Mutating a nanobody against ribosomal protein uL18

The target was uL18, a protein of the bacterial large ribosomal subunit. All structures and outcomes here are a prediction model's reading of the interface, and none was measured in a lab.

Target sequence: MQNRQQKQKAIAQRRRRHRIRKRISGTAERPRLVVRRSLRNIEAQLVDDVAGHSIIGLSTLAKGFDKQIPRTQQGHELGKLIASKAKEQGVEKVVFDRAGLIYHGVIRAVAEGAREGGLQF

Starting nanobody: EVQLQESGGGLVQAGGSLRLSCAASGRTFSIEIMGWFRQAPGKEREFVAEIRWSSGSTYYADSVKGRFTISRDNAKNTVYLQMNSLKPEDTAVYYCAALLYDDPSYLYWGQGTQVTVSS

Here is the predicted structure of the unmutated complex.
């Protein structure tokens, strides 16, 4: 019973993620904010899908990140930093690409940090 | 809510090979990434390799590239680490780790398996 429910929830989450990503497109003026997690780090990018490249890419593997604090706090600091660098390049608005991820934990922390740093989305 | 069990550690001579396994149980449908870390005596735990569960995409630490291969068997909820051309510097306790889609704040860890490479 529980394994079937959990399997169905995971399948639904993946379907939502795929559907959302297909509809979201970034531009130079309003790039796509993408957050990815791995066992080692948290990454955030601002992507111009029209031009086909990343405008800004940051990782918690970069020098200056405190790896000893909780991952959610690392995510929050990453969000603030990408917002700061976006402002330096004249970017104030983004489209947040959750890629079907549940909006909580590290993903929410990055988004909250980006908003605190001044990105609109 | 996920339990990880490593196996396959042991003593091997330099230049030899060893294959580690890590079986997951519990909320296995939520697994996003599985992988391996290691910790030598007196050193910090370091990343070795990871594999994304759905896509099979892999990533390796520079120190093991070309020598180690991570793979998975989704049906058995098991990740493997094939370790070739082993060096004494690879001696460590190897820990399995997992990241879940819906439990976002921390990694799940196994209890570790000892690998000892003699010269």
């Amino acid at each position: 019973m529980q394994n079937r429910q959990q399997k169905q929830k995971a399948i639904a989450q993946r379907r939502r993620r795929h559907r959302i990503r297909k509809r979201i497109s970034g531009t130079a003026e309003r790039p796509r904010l993408v957050v990815r997690r791995s066992l080692r780090n948290i990454e955030a990018q601002l992507v111009d899908d029209v031009a086909g490249h990343s405008i800004i890419g940051l990782s918690t593997l970069a020098k200056g990140f405190d790896k000893q604090i909780p991952r959610t706090q690392q995510g929050h600091e990453l969000g603030k930093l990408i917002a700061s660098k976006a402002k330096e390049q004249g970017v104030e608005k983004v489209v947040f690409d959750r890629a079907g991820l549940i909006y909580h934990g590290v993903i929410r922390a990055v988004a909250e940090g980006a908003r605190e740093g001044g990105l609109q989305f | 809510e996920v339990q990880l069990q490593e196996s396959g550690g042991g003593l091997v001579q330099a230049g030899g090979s060893l294959r580690l396994s890590c079986a997951a149980s519990g909320r296995t449908f939520s697994i996003e990434i599985m992988g391996w870390f290691r910790q030598a005596p007196g050193k910090e735990r370091e990343f070795v390799a990871e594999i994304r569960w759905s896509s099979g995409s892999t990533y390796y630490a520079d120190s093991v590239k070309g020598r180690f291969t991570i793979s998975r068997d989704n049906a058995k909820n098991t990740v493997y680490l094939q370790m070739n051309s082993l060096k004494p510097e690879d001696t460590a306790v190897y820990y399995c780790a997992a990241l879940l889609y819906d439990d976002p704040s921390y990694l799940y860890w196994g209890q570790g398996t000892q690998v000892t490479v003699s010269s």

Numbering is sequential along each chain, and residues are the nanobody's unless marked as the target's.

The starting design sat on a strand and loop spanning target R36 to R40. I33, framework F37, E50 and L107 surrounded target L39, and E50 also hydrogen-bonded to its backbone. E32 formed a salt bridge with target R37, while framework F47 lay against target R40. R52 hydrogen-bonded to the backbone of target R37, close to the like charge of target R36. In CDR3, P104 rested on target H104 and G105. This was the initial working design.

1. F29E/D102Y left predicted binding about the same. Position 29 in CDR1 had no steady contact either way. In CDR3, Y102 packed against target I102, which the aspartate had only grazed. D103 gained a salt bridge to target R37 and a hydrogen bond to the backbone of target V106, while P104 lost target G105. The extra contacts brought no net benefit, and neither mutation was kept.

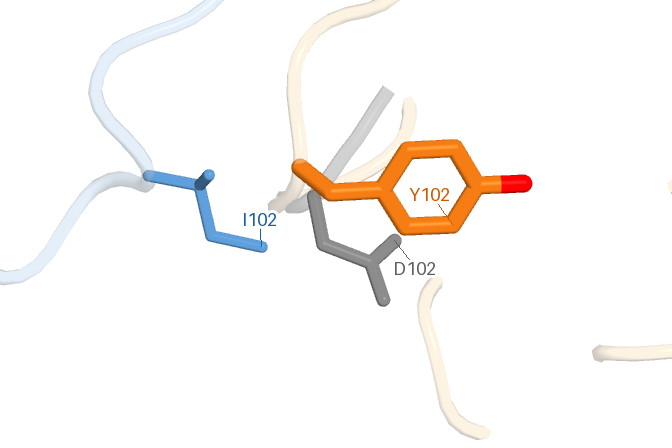
D102Y beside target I102, with the old side chain gray, the new one orange and the target's residues blue. Each close-up shows one of several predicted models, with close polar atoms joined by dashes; some don't hold up in repeat predictions, and the text doesn't count them.

2. G35R/L99I was predicted to weaken binding greatly, and the model could not place the nanobody with confidence. G35 in CDR1 and L99 in CDR3 had both brushed target L39. Arginine may have been too bulky there, though the branched isoleucine could also have contributed.

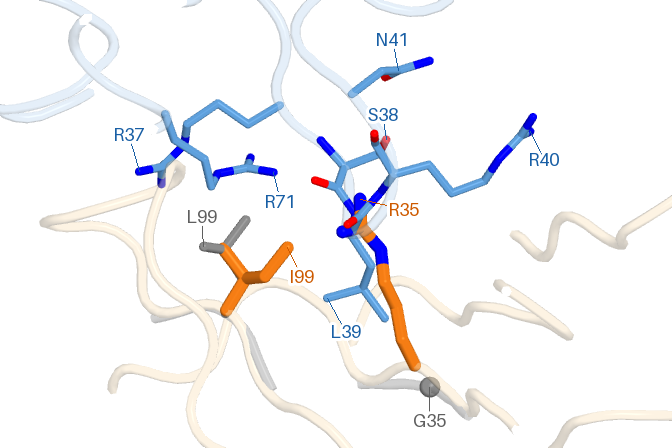
G35R and L99I with target R37 through N41 and R71.

3. E32W/Y101T came out far behind in the prediction, with no reliable pose. Tryptophan removed the charge that paired with target R37, a plausible cause. Threonine also replaced a CDR3 ring that had lightly touched the same arginine.

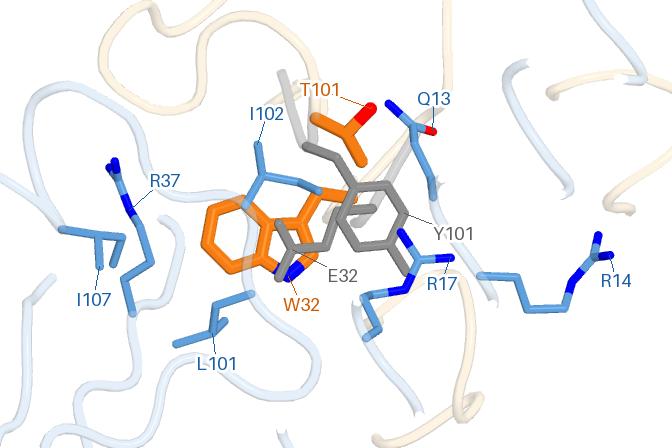
E32W and Y101T near target R37, L101 and I102.

4. R27F/L99V gave a large predicted loss and an uncertain pose. R27 in CDR1 had no steady contact, whereas L99 skimmed target R37 through L39. Leucine may have supported CDR3 in a way that valine could not.

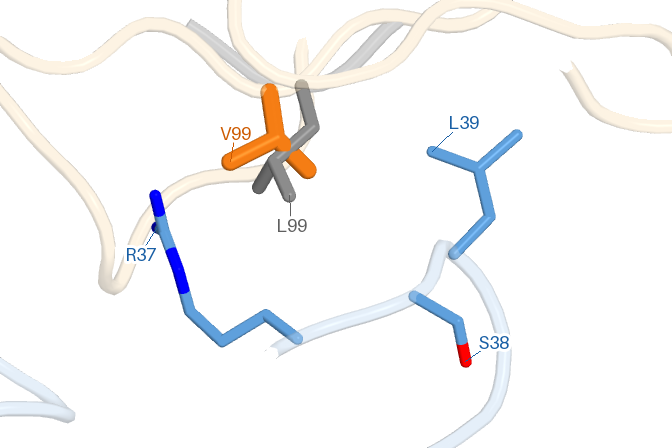
L99V beside target R37, S38 and L39.

5. F29Y/G35S was predicted to weaken binding sharply, leaving no dependable pose. F29 had made no lasting contact, so I suspect G35, where even serine might crowd the space beside target L39.

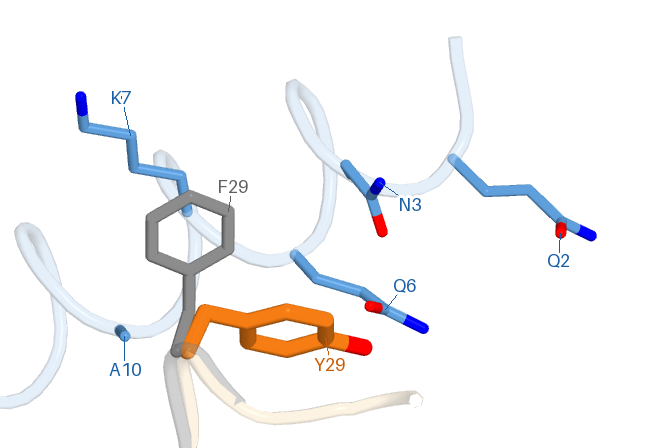
F29Y with target Q2, N3, Q6, K7 and A10.

6. With R27N/L107W, the design fell far behind in the prediction and its placement became unclear. R27 had been free of steady contacts, but L107 had packed against target L39. Tryptophan may have fitted that leucine pairing poorly.

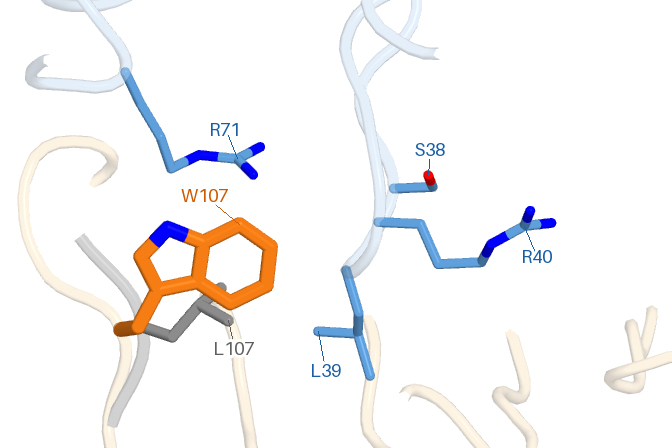
L107W near target S38, L39, R40 and R71.

7. Y101R/L107D produced a large predicted loss, without a trustworthy pose. In the starting arrangement, it would put a positive charge near target R37 and a carboxylate against hydrophobic target L39. Either could be unfavorable.

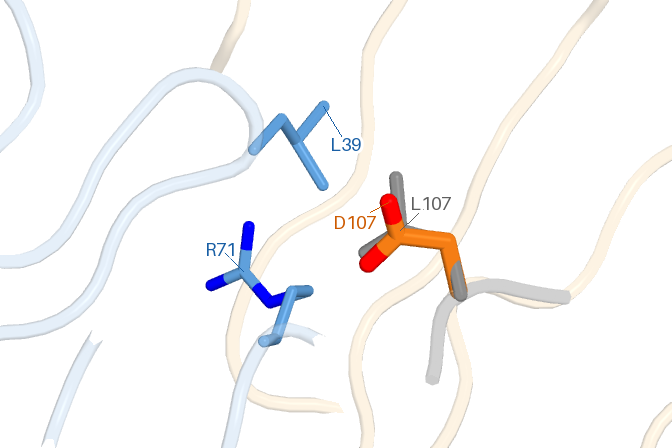
L107D with target L39 and R71.

8. D102N/P104F came out behind in the prediction, and the model was unsure of the pose. It removed a charge that had grazed target I102 and H104, and replaced the compact proline on target H104 and G105 with a large ring that perhaps did not fit.

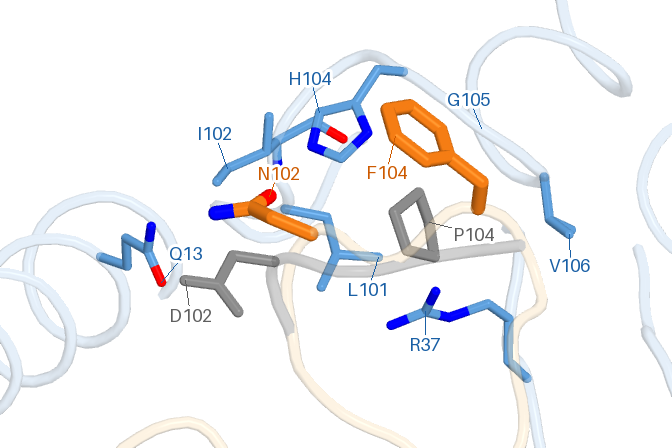
D102N and P104F near target I102, H104, G105 and V106.

9. Y59K/P104Y was predicted to weaken binding, with no clear pose. Y59 in CDR2 had just reached target R40, which might repel a lysine. Position 104 again received an aromatic ring, so the loss had two possible sources.

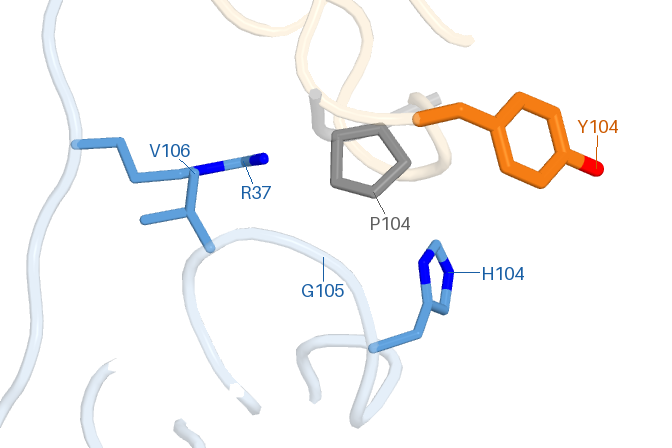
P104Y with target R37, H104, G105 and V106.

10. For F29P/S105I the predicted loss was large, and no convincing pose emerged. S105 in CDR3 had lightly touched target R71, T72 and G105, where isoleucine may have been too bulky. Proline could also have distorted CDR1 without touching the target.

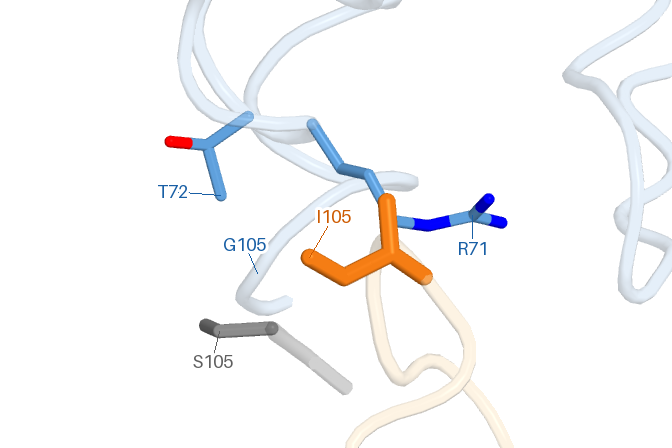
S105I beside target R71, T72 and G105.

11. R52D/P104L made little difference to the prediction. Neither new residue held a steady contact, although D103 now packed against and hydrogen-bonded to target H104. That gain, and relief of the repulsion near target R36, may have offset the lost contacts. The working design stayed unchanged.

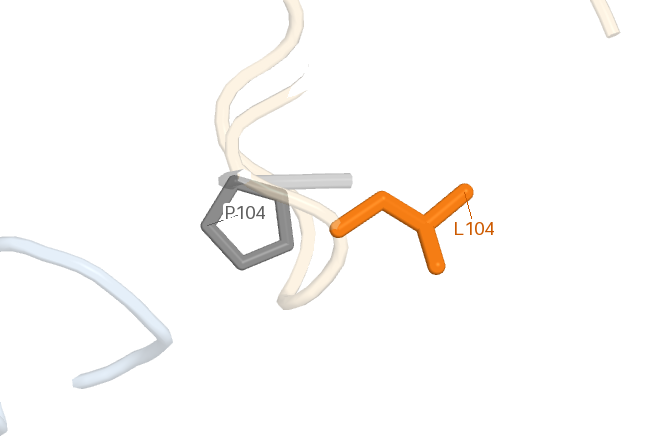
P104L, with no target residue close enough to be drawn.

12. Y101R/P104F finished behind in the prediction, its pose unresolved. It combined a positive charge near target R37 with a large ring by target H104. Both mutations had appeared in earlier losses, but neither was tested alone.

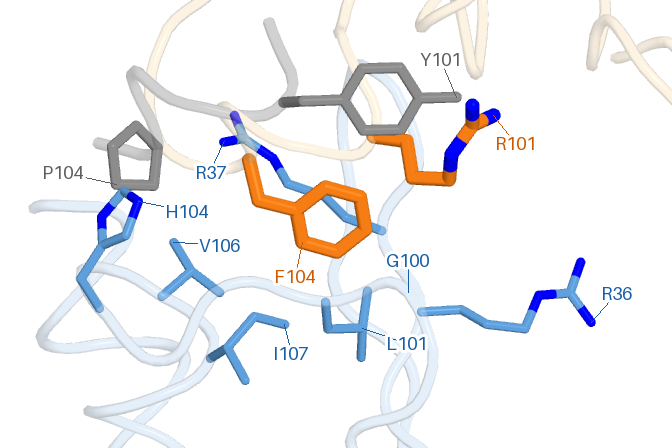
Y101R and P104F near target R36, R37, H104 and V106.

13. F29W/L99P was predicted to weaken binding substantially, and the nanobody had no settled placement. F29 had no steady contact to lose. Proline may have bent the base of CDR3 beside target R37 through L39, consistent with a structural role for L99.

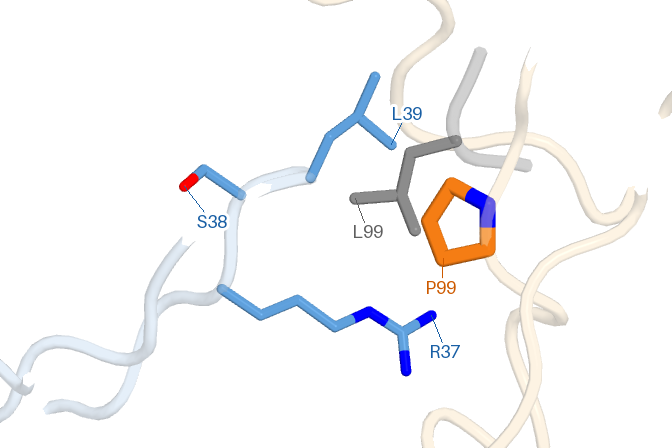
L99P with target R37, S38 and L39.

14. A large predicted loss followed G35I/E50D, along with an unreliable pose. Both positions had bordered target L39. Isoleucine added bulk where glycine had none, and the shorter aspartate in CDR2 may have been unable to reach the backbone that E50 had hydrogen-bonded.

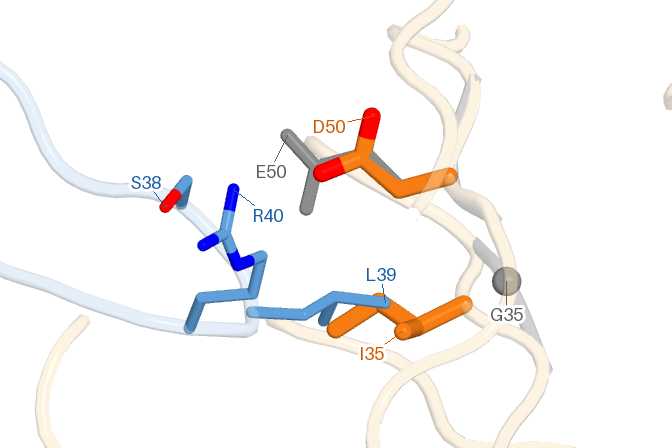
G35I and E50D beside target S38, L39 and R40.

15. S105V/L107P came out behind in the prediction, with the pose in doubt. Valine put a branched side chain near target R71 and T72, while proline removed the leucine lying on target L39. Either might have disturbed the fit of CDR3.

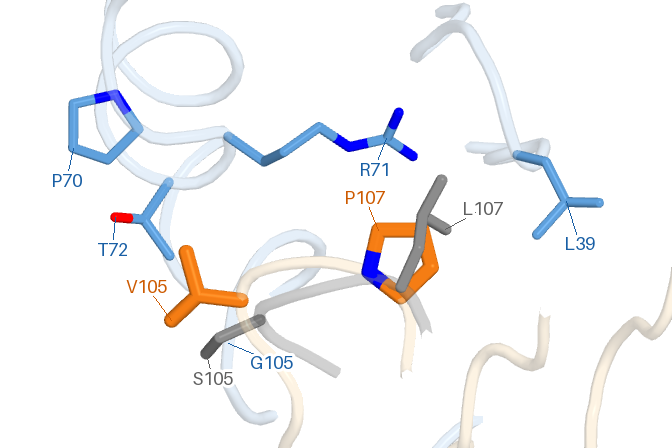
S105V and L107P near target L39, R71, T72 and G105.

16. P104Q/Y106E was predicted to strengthen binding and became the working design. Q104 gave up the proline's packing on target H104 and G105 and only grazed target R37, while D103 moved against target H104. Y106 had made no steady contact, but E106 packed against target P70 and R71 and hydrogen-bonded to the latter's backbone. An acid plausibly suited this basic surface, though the two mutations were not separated.

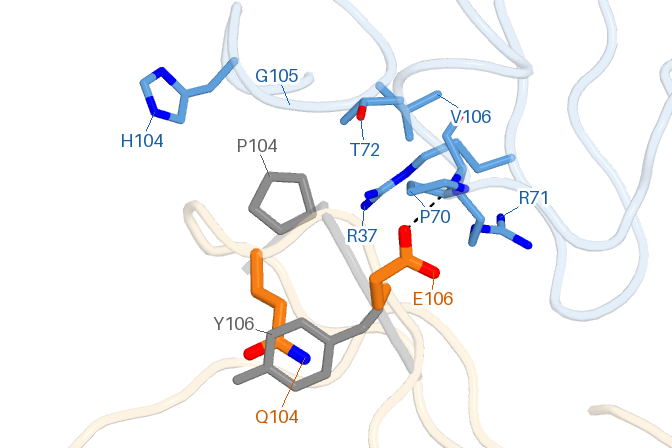
P104Q and Y106E with target R37, P70, R71, H104 and G105.

17. E32D/R52Y came out far ahead of design 16 in the prediction and replaced it as the working design. D32 kept the salt bridge to target R37. Y52 kept the hydrogen bond to that residue's backbone and packed against it, whereas R52 had pressed on target R36. Removing the like-charge pairing while retaining the bond probably helped, which would fit design 11, where D52 lost the bond and nothing improved. D32 may share the credit.

The pose also shifted. I33 gained packing on target R37, F37 on target R40 and E50 on target S38, while Y59, L99 and D103 lost theirs.

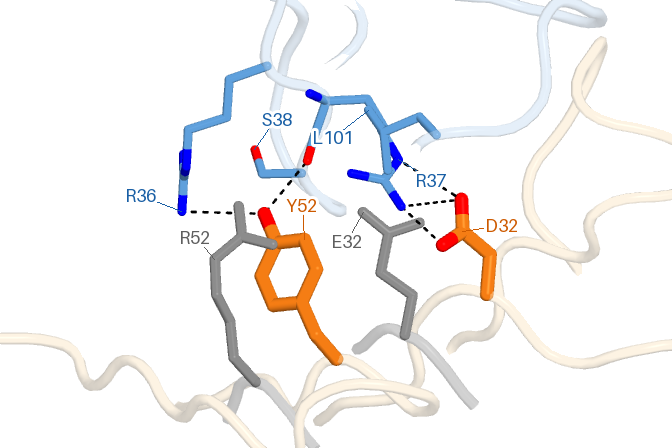
E32D and R52Y with target R36, R37, S38 and L101.

18. Y101W/Q104D gave a predicted loss against design 17 and was dropped. Y101 had packed against target H104 and hydrogen-bonded to it through its own backbone. W101 instead lay on target Q13 and R14 and bonded to target R37. Q104 had rested on target G105 and bonded to the backbone of target V106. D104 kept that bond and added a salt bridge to target R37 and a bond to target R71. However, the pose moved, and I33 and Y52 lost their packing on target R37, as did F37 on target R40. Those losses may have outweighed the new contacts.

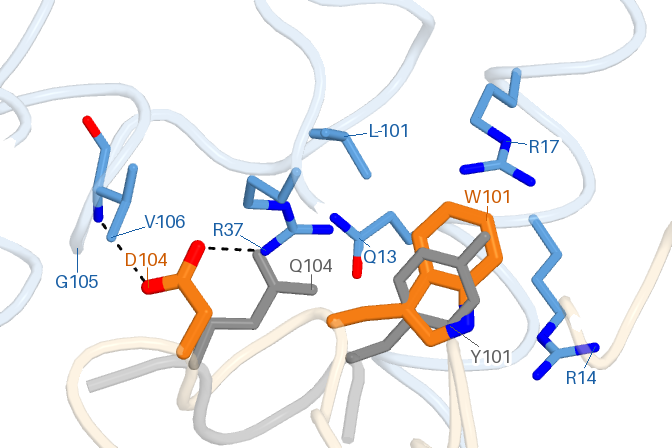
Y101W and Q104D near target Q13, R14, R37, G105 and V106.

Design 17 was the best overall, carrying E32D/R52Y/P104Q/Y106E. It was far ahead of the start in the prediction, with a moderately confident interface.

Final sequence: EVQLQESGGGLVQAGGSLRLSCAASGRTFSIDIMGWFRQAPGKEREFVAEIYWSSGSTYYADSVKGRFTISRDNAKNTVYLQMNSLKPEDTAVYYCAALLYDDQSELYWGQGTQVTVSS

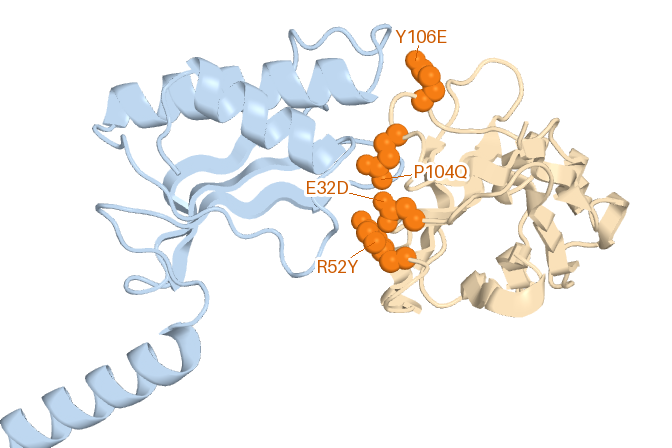
The whole final complex, with the target pale blue, the nanobody pale orange and the changed side chains as orange spheres.

The predictions favor a binder centered on target R37 through R40. Target R37 suited an acid at 32 and a neutral tyrosine at 52 that both packed and hydrogen-bonded. Target L39 suited hydrophobic I33, F37 and L107, with E50 reaching its backbone, while aromatic F37 and F47 covered target R40.

In CDR3, they favor Y101 against target H104, a neutral polar Q104 at target G105 and V106, and a small S105, whose backbone bonded to that of target R71. E106 arrived with a gain, but it was not among the final contacts, so its role is less certain.

The predictions argue against positive charge near target R36 and R37, aromatic rings at 104, branched side chains at 105, and replacing G35, L99 or L107. Since every mutation came paired with another, these are patterns rather than isolated effects.